# Reshaping a nanobody against glycerol dehydratase

The target is a protein chain from the glycerol dehydratase of Thermoanaerobacteraceae, possibly a single domain of it.

Target sequence: MSKDEIKKPVVLIYCDTIEGTNIYLKKICEGLEEEGVPFQIQQVEKVEDSVEVLAQNASRNSNLGIGIGVLKNGDCALLQRRLPPNLPIQTLRGEKYDPNLYRNIGINAARLAKNLPLVFA

Starting nanobody: QVQLQESGGGLVQAGDSLRLSCTTSGSTFGILAMGWFRQAPGEEREFGASISWTGSTNYADSVKGRFTISRDNAKNTVYLQMNSLKAEDTAVYYCAASETGYLRDPEYVDYWGQGTQVTVSS

Computed backbone of the complex, before any changes:
Amino acid sequence: MSKDEIKKPVVLIYCDTIEGTNIYLKKICEGLEEEGVPFQIQQVEKVEDSVEVLAQNASRNSNLGIGIGVLKNGDCALLQRRLPPNLPIQTLRGEKYDPNLYRNIGINAARLAKNLPLVFA
Amino acid sequence: QVQLQESGGGLVQAGDSLRLSCTTSGSTFGILAMGWFRQAPGEEREFGASISWTGSTNYADSVKGRFTISRDNAKNTVYLQMNSLKAEDTAVYYCAASETGYLRDPEYVDYWGQGTQVTVSS
């Protein structure tokens, strides 16, 4: 059964590999959990596009219209369904791991779902 | 498909402790939220405790401070340590799992165990 068919309202998080993105995913998920918003992680086969396109695809498949893309190099993006990938809400480049920045992505994804103002770390 | 198997239920006296275990089998363990719901006779199934795959815990007010949930990902097992048990804790305890990281609302539960009886006598 497809996850889209169960119609649970969640923020969707797409990644190229769950194991390779574990440290980023944990912090993003902590941010979503702190704000009390459900999420679901899916590994996407053959990620050939930018992290922004990955996040856009997640947002389009989310019943909340909110998507996060995460790559094993640490690149991360937050998008809403109606926005193109050149207008992400928030992006990170994975040059240096800062756990507070990944947590902040999760917080803001949840705040978008609740129509609350964003906060930046 | 994920399958859940509870163990550790039984009959105890008020004030005693009991530890429940739930072992998962199937394909997607490492990112599941895990938890426990309980159902007293004649009541609806209610949330008890949950633990996310990141280790964040949540408890119903009625058990907070007495119950502790933990997980061992290497063994695909979640535990519920129940201390200072009361007669009102008597219920069937159900292991629950969710792919959504959210396990407070039964609507978000994807997989249920068959339940284990806990009976607390006065």
């Amino acid at each position: 059964m497809s996850k889209d068919e169960i119609k649970k309202p969640v923020v969707l998080i797409y990644c190229d590999t769950i194991e390779g993105t574990n440290i980023y995913l944990k912090k993003i998920c902590e941010g979503l959990e702190e704000e009390g918003v459900p999420f679901q992680i899916q590994q996407v086969e053959k990620v050939e596009d930018s992290v922004e396109v990955l996040a856009q695809n997640a947002s389009r498949n989310s019943n909340l219209g909110i998507g996060i893309g995460v790559l094993k190099n640490g690149d991360c993006a937050l998008l809403q369904r109606r926005l193109p990938p050149n207008l992400p809400i928030q992006t990170l480049r994975g040059e240096k791991y800062d756990p507070n920045l990944y947590r902040n992505i999760g917080i803001n994804a949840a705040r978008l779902a609740k129509n609350l103002p964003l906060v930046f770390a | 498909q994920v399958q859940l198997q509870e163990s550790g239920g039984g009959l105890v006296q008020a004030g005693d402790s009991l530890r429940l275990s739930c072992t998962t089998s199937g394909s997607t363990f490492g990112i599941l939220a895990m938890g426990w719901f309980r159902q007293a006779p004649g009541e609806e199934r209610e949330f008890g405790a949950s633990i996310s795959w990141t280790g964040s815990t949540n408890y119903a007010d009625s058990v907070k401070g007495r119950f502790t949930i933990s997980r061992d990902n290497a063994k695909n097992t979640v535990y519920l340590q129940m201390n200072s048990l009361k007669a009102e804790d008597t219920a069937v305890y159900y292991c629950a799992a969710s792919e959504t990281g959210y396990l407070r609302d039964p609507e978000y539960v994807d997989y249920w165990g068959q339940g284990t009886q806990v009976t607390v006598s006065s």

The site on the target combines a helix face running from Asn22 to Glu33, a strand from Phe39 to Ile41, and loop residues Lys8 to Val10 and Gly36 to Pro38. Numbering runs sequentially along each chain, without an antibody scheme.

No experiment stands behind these structures or binding outcomes; all are predictions. Each variant is compared with the parent sequence, the best design so far, and replaces it only if it does better.

## Thr100Pro

Binder Thr100, in CDR3, rests against target Val10 and shares a backbone hydrogen bond with target Phe39. Does the Thr100Pro variant hold on to the target more tightly? Seemingly not; its predicted grip loosens greatly.

The variant cannot be placed on the target with confidence. Proline restricts the backbone and lacks an amide hydrogen, which probably hinders pairing with the target strand.

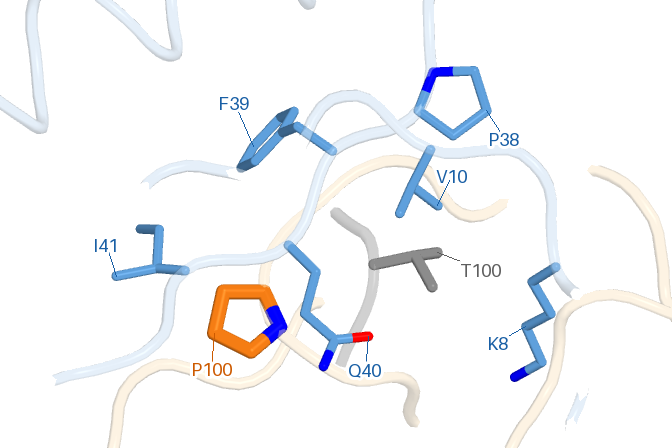
Thr100Pro laid onto the parent's pose near target Val10, Pro38 and Phe39, with the old side chain gray, the new one orange and target residues blue. Throughout, dashed lines are the polar contacts of just the one model drawn; the text goes by what most predictions agree on, which may be fewer bonds.

## Ser56Gly

Binder Ser56, in CDR2, hydrogen-bonds to target Glu33. How is predicted binding affected by Ser56Gly? It isn't, really.

Glycine makes no lasting contact. Binder Ser52 and Thr54 also bond to that glutamate, so this hydroxyl may be redundant.

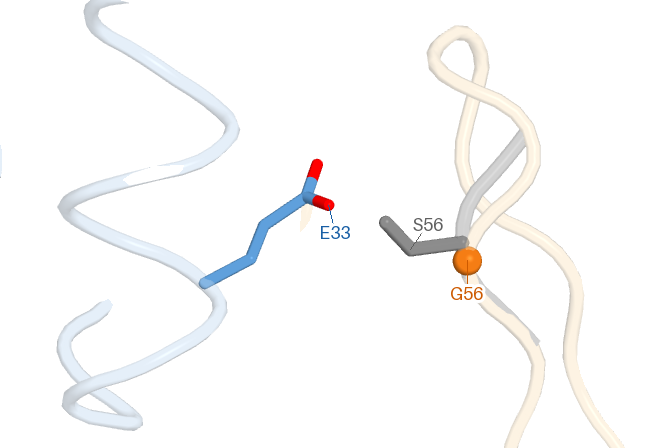
Ser56Gly beside target Glu33.

## Trp53Asp

Binder Trp53, in CDR2, lies against target Leu25, Lys26, Cys29 and Ile41. Does Trp53Asp affect how the nanobody binds? It seems to: predicted binding weakens sharply.

No reliable bound arrangement emerges. A small, charged aspartate is presumably a poor substitute for a broad ring on this largely nonpolar patch.

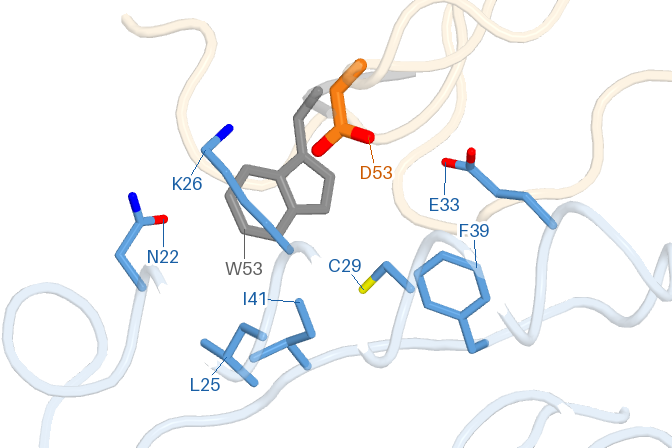
Trp53Asp with target Leu25, Lys26, Cys29 and Ile41.

## Trp53Tyr and Asp110Gly

Here binder Trp53, on that same patch, changes together with CDR3's Asp110, which forms a salt bridge with target Lys8. Will the target be bound less tightly after Trp53Tyr and Asp110Gly? No, about equally tightly, by prediction.

Tyrosine keeps the tryptophan's partners and adds a hydrogen bond to target Asn22, while Gly110 loses the salt bridge. Another aromatic ring apparently serves at 53, although a gain from one change could mask a loss from the other.

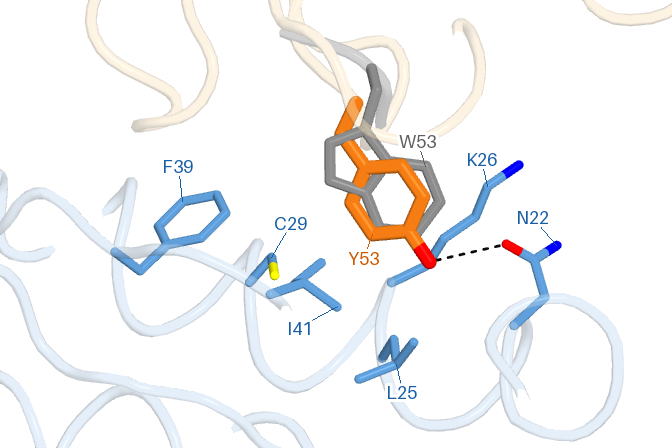
Trp53Tyr with target Asn22, Leu25, Lys26, Cys29 and Ile41.

## Tyr102Arg

Binder Tyr102, in CDR3, leans on target Pro38. Does the Tyr102Arg variant hold on more tightly? Seemingly not; its modelled grip loosens.

Arginine still reaches Pro38, but binder Ser56 loses its bond to target Glu33, and binder Tyr108 leaves target Pro9. A flexible, charged chain probably fits against proline less well than a flat ring does.

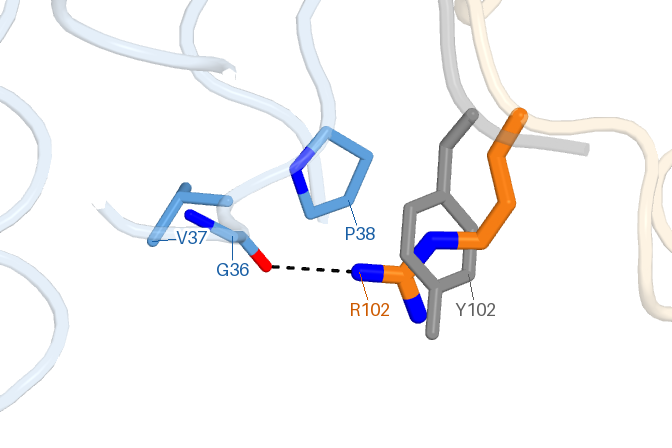
Tyr102Arg near target Gly36, Val37 and Pro38.

## Ile31Val and Gly101Leu

Binder Ile31, in CDR1, contacts target Ile18, while binder Gly101, in CDR3, just grazes target Phe39. How is predicted binding affected by Ile31Val with Gly101Leu? Negatively, and by a wide margin.

The nanobody's position becomes uncertain. Leucine may crowd the target strand where glycine fits, but the two changes cannot be separated here.

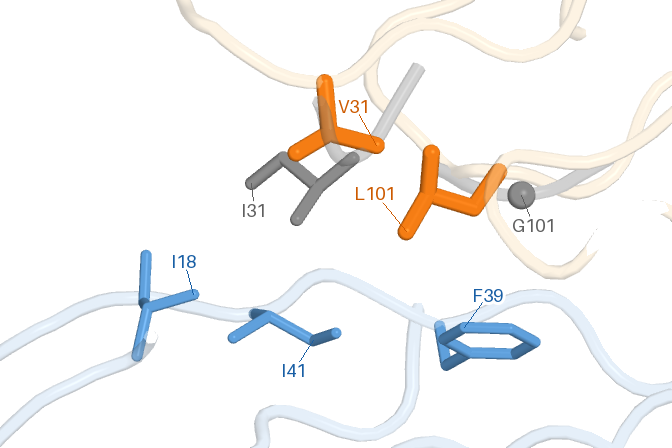
Ile31Val and Gly101Leu with target Ile18, Phe39 and Ile41.

## Tyr102Phe and Asp110Glu

Binder Tyr102 meets target Pro38, and binder Asp110 pairs with target Lys8. Do Tyr102Phe and Asp110Glu affect binding? They don't appear to in the prediction.

Phenylalanine covers target Gly36 as well as Pro38. Glutamate drops the salt bridge and only brushes target Met1, and binder Ile31 and Tyr108 lose target Ile18 and Pro9, respectively. The ring at 102 seems to matter more than its hydroxyl.

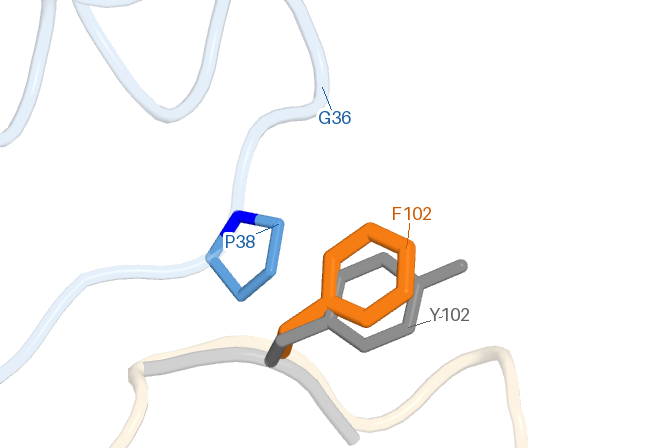
Tyr102Phe beside target Gly36 and Pro38.

## Thr100Asp and Gly101Ala

Binder Thr100 touches target Val10 and bonds to the backbone of target Phe39, which binder Gly101 skims. Will the target be bound less tightly after Thr100Asp and Gly101Ala? Yes, far less tightly, according to the model.

No dependable complex is found. A charge beside nonpolar Val10 could be responsible, as could an added methyl group close to the strand.

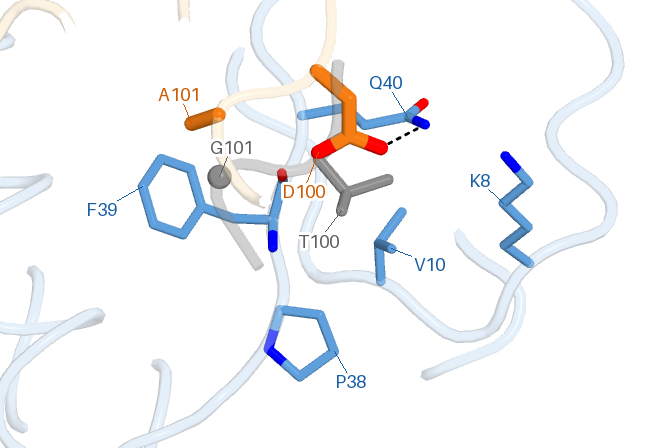
Thr100Asp and Gly101Ala near target Val10, Pro38 and Phe39.

## Ser56Gly and Thr100Val

Binder Ser56 bonds to target Glu33, and binder Thr100 sits against target Val10 and the Phe39 backbone. Does the variant with Ser56Gly and Thr100Val hold on more tightly? Seemingly yes; its predicted grip firms, and it becomes the parent sequence.

Val100 contacts target Val10 and Pro38, and the backbone bond to Phe39 now comes from binder Gly101. Gly56 only grazes target Glu33, which binder Tyr102 now reaches, and binder Trp53 trades target Cys29 for Asn22.

Valine replaces threonine's hydroxyl with a methyl group, plausibly suiting these nonpolar neighbors. Ser56Gly alone makes little difference, which points toward the valine, although the two could act together.

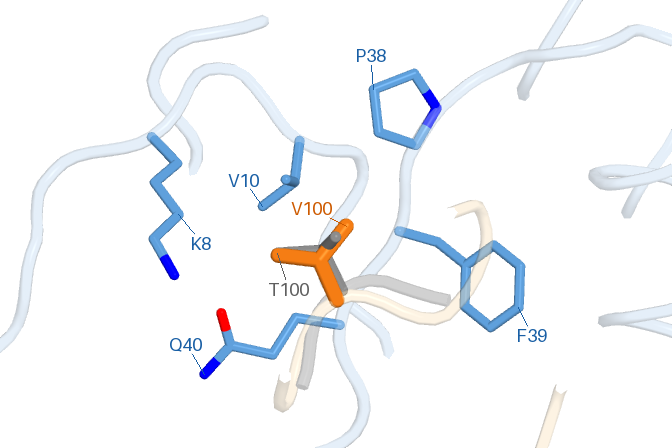
Thr100Val with target Val10, Pro38 and Phe39.

## Ala33Ser

Binder Ala33, in CDR1, has no consistent contact with the target. How is predicted binding affected by Ala33Ser? Positively, so the change joins the parent sequence.

Serine also stays clear of the target. Binder Trp53 loses target Asn22, and binder Tyr102 loses target Glu33 and Phe39. These contacts do not explain the gain.

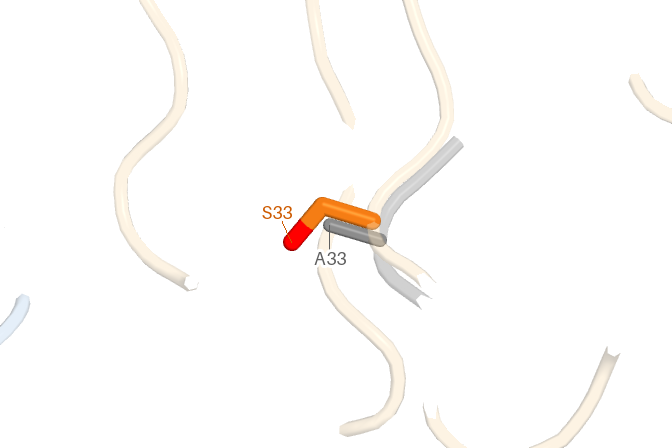
Ala33Ser, with no target residue close enough to draw.

## Phe29Ser

Binder Phe29, also in CDR1, makes no regular contact with the target. Does Phe29Ser affect binding? It seems to: predicted binding improves, and this variant becomes the parent sequence.

Ser29 does not engage the target either, but binder Leu32 now lies along target Phe39, Gln40 and Ile41. Binder Ile31 leaves target Ile18, and binder Glu99 loses a hydrogen bond to Gln40. Removing the bulky ring may let CDR1 settle against the strand.

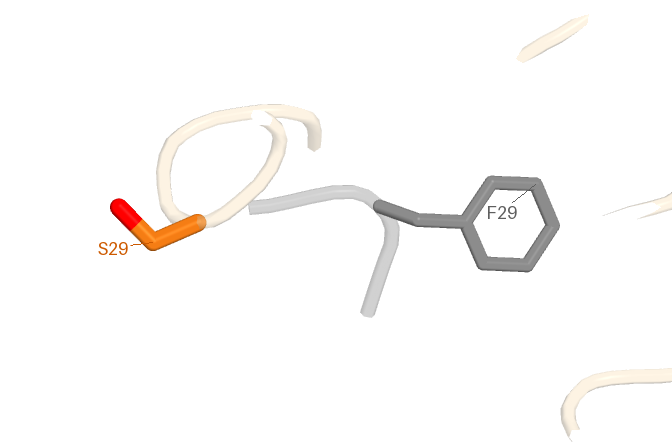
Phe29Ser, with the old binder laid onto the new pose and no target residue close enough to draw.

## Tyr108Phe

Binder Tyr108, in CDR3, spans target Lys8, Pro9, Val10 and Pro38 and hydrogen-bonds to the Pro9 backbone. Will the target be bound less tightly after Tyr108Phe? No, the computed hold is about the same.

Phenylalanine keeps Lys8, Pro9 and Pro38 but loses Val10 and the hydrogen bond. A backbone bond between binder Glu99 and target Gln40 also goes. The hydroxyl therefore looks dispensable.

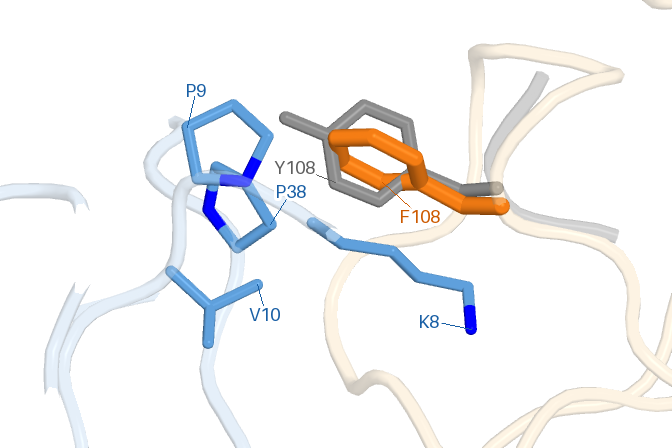
Tyr108Phe with target Lys8, Pro9, Val10 and Pro38.

## Trp53Thr and Tyr108Glu

Binder Trp53 covers the patch around target Leu25 and Ile41, and binder Tyr108 covers the loops around target Pro9 and Pro38. Does the variant with Trp53Thr and Tyr108Glu hold on more tightly? Seemingly not; its predicted grip is much looser.

Thr53 makes no sustained contact, Glu108 only brushes target Lys8 and Pro38, and binder Thr54 loses target Lys26. Stripping aromatic cover from both ends of the site probably explains the drop, though each change's share is unknown.

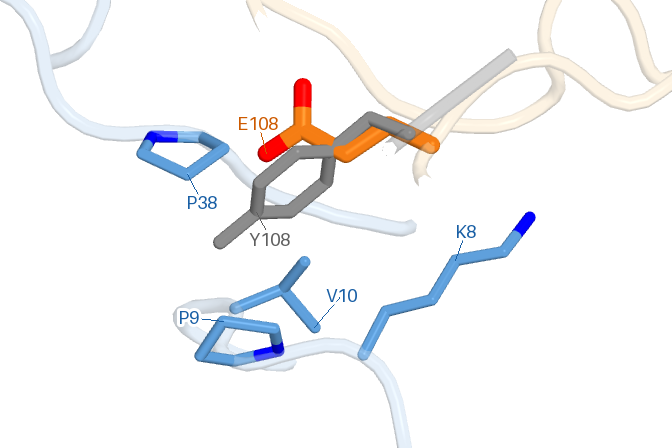
Tyr108Glu near target Lys8, Pro9, Val10 and Pro38.

## Tyr102Arg in the current parent

Binder Tyr102 now lies across target Glu33, Gly36, Val37 and Pro38. How is predicted binding affected by Tyr102Arg in this setting? Negatively.

Arginine keeps Glu33, Gly36 and Val37 and hydrogen-bonds to the Glu33 backbone, but it loses Pro38. Binder Glu99's bond to target Gln40 also disappears. The new hydrogen bond apparently cannot make up for the missing ring.

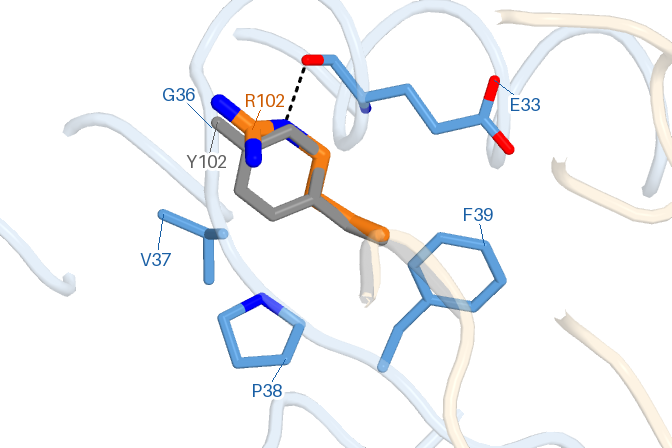
Tyr102Arg with target Glu33, Gly36, Val37 and Pro38.

## Tyr108Val

Binder Tyr108 contacts target Lys8, Pro9, Val10 and Pro38, with a hydrogen bond to Pro9. Does Tyr108Val affect binding? It doesn't appear to in the model.

Valine keeps only Lys8, which binder Val100 now also touches, and binder Glu99's bond to target Gln40 is lost. Despite its many contacts, the ring at 108 seems to contribute little.

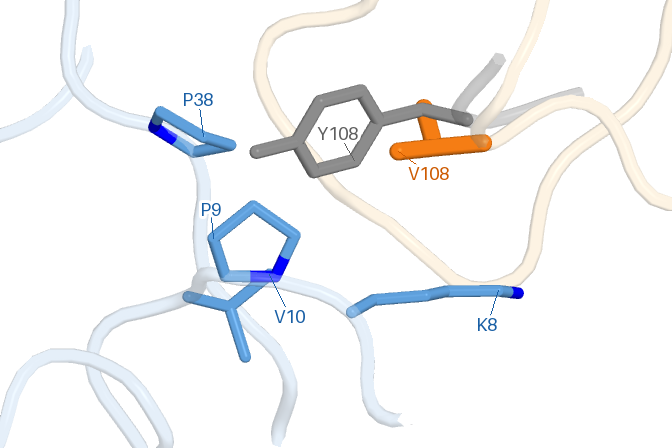
Tyr108Val near target Lys8, Pro9, Val10 and Pro38.

## Leu32Ile

Binder Leu32, in CDR1, runs along target Phe39, Gln40 and Ile41. Will the target be bound less tightly after Leu32Ile? No, about equally tightly, as predicted.

Isoleucine retains only Phe39, while binder Glu99 and Asp110 lose their links to target Gln40 and Lys8. A nonpolar side chain touching Phe39 may be enough here.

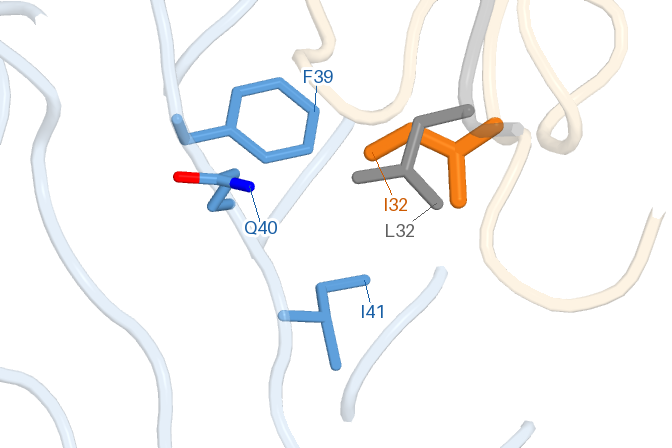
Leu32Ile beside target Phe39, Gln40 and Ile41.

## Asp110Asn

Binder Asp110 forms a salt bridge with target Lys8. Does the Asp110Asn variant hold on more tightly? Seemingly not; its predicted grip stays similar.

Neutral asparagine makes only glancing contact with the lysine. As the glycine and glutamate variants also suggest, this salt bridge adds little, perhaps because water competes for both charges.

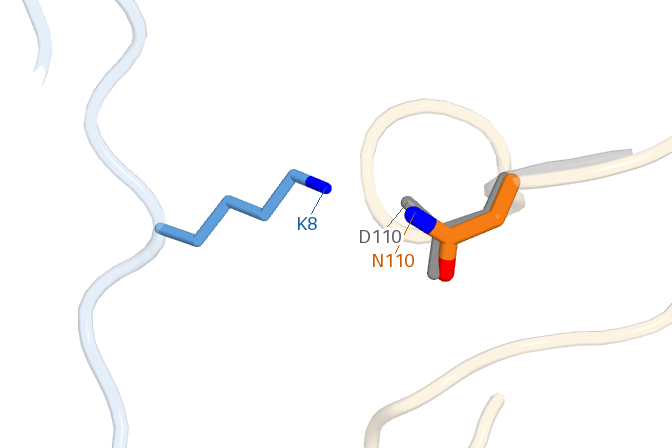
Asp110Asn beside target Lys8.

## What this target wants from a binder

The best design carries Phe29Ser, Ala33Ser, Ser56Gly and Thr100Val. It is predicted to bind far better than the starting nanobody, with a confidently modelled interface.

Final nanobody: QVQLQESGGGLVQAGDSLRLSCTTSGSTSGILSMGWFRQAPGEEREFGASISWTGGTNYADSVKGRFTISRDNAKNTVYLQMNSLKAEDTAVYYCAASEVGYLRDPEYVDYWGQGTQVTVSS

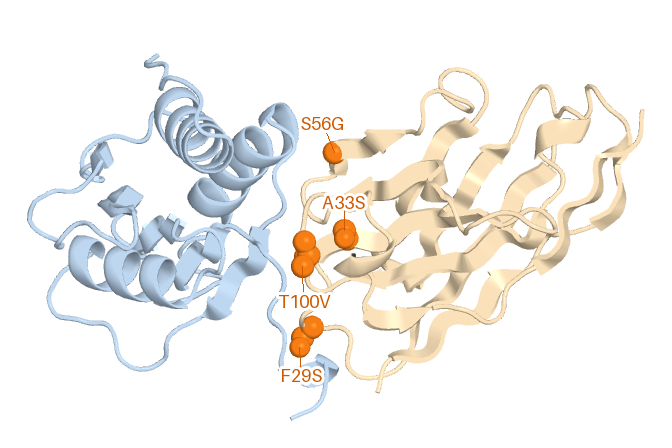
The final complex, with the target pale blue, the binder pale orange and side chains that differ from the start as orange spheres.

The predictions favor a large aromatic residue at binder position 53, over target Leu25, Lys26, Cys29 and Ile41, and another ring at 102, against target Pro38. Binder Ser52 and Thr54 supply hydrogen bonds to target Glu33, though neither is varied here.

Along the target strand, they favor a small nonpolar side chain at binder position 100, glycine at 101 for backbone pairing with target Phe39, and leucine or isoleucine at 32. Serines at binder positions 29 and 33 appear to help indirectly. Positions 56, 108 and 110 can give up their polar contacts at little predicted cost.

The predictions argue against aspartate at binder position 53, proline at 100 and arginine at 102. Threonine at 53, aspartate at 100, glutamate at 108 and any side chain at 101 also deserve caution, although each fares badly only as part of a pair.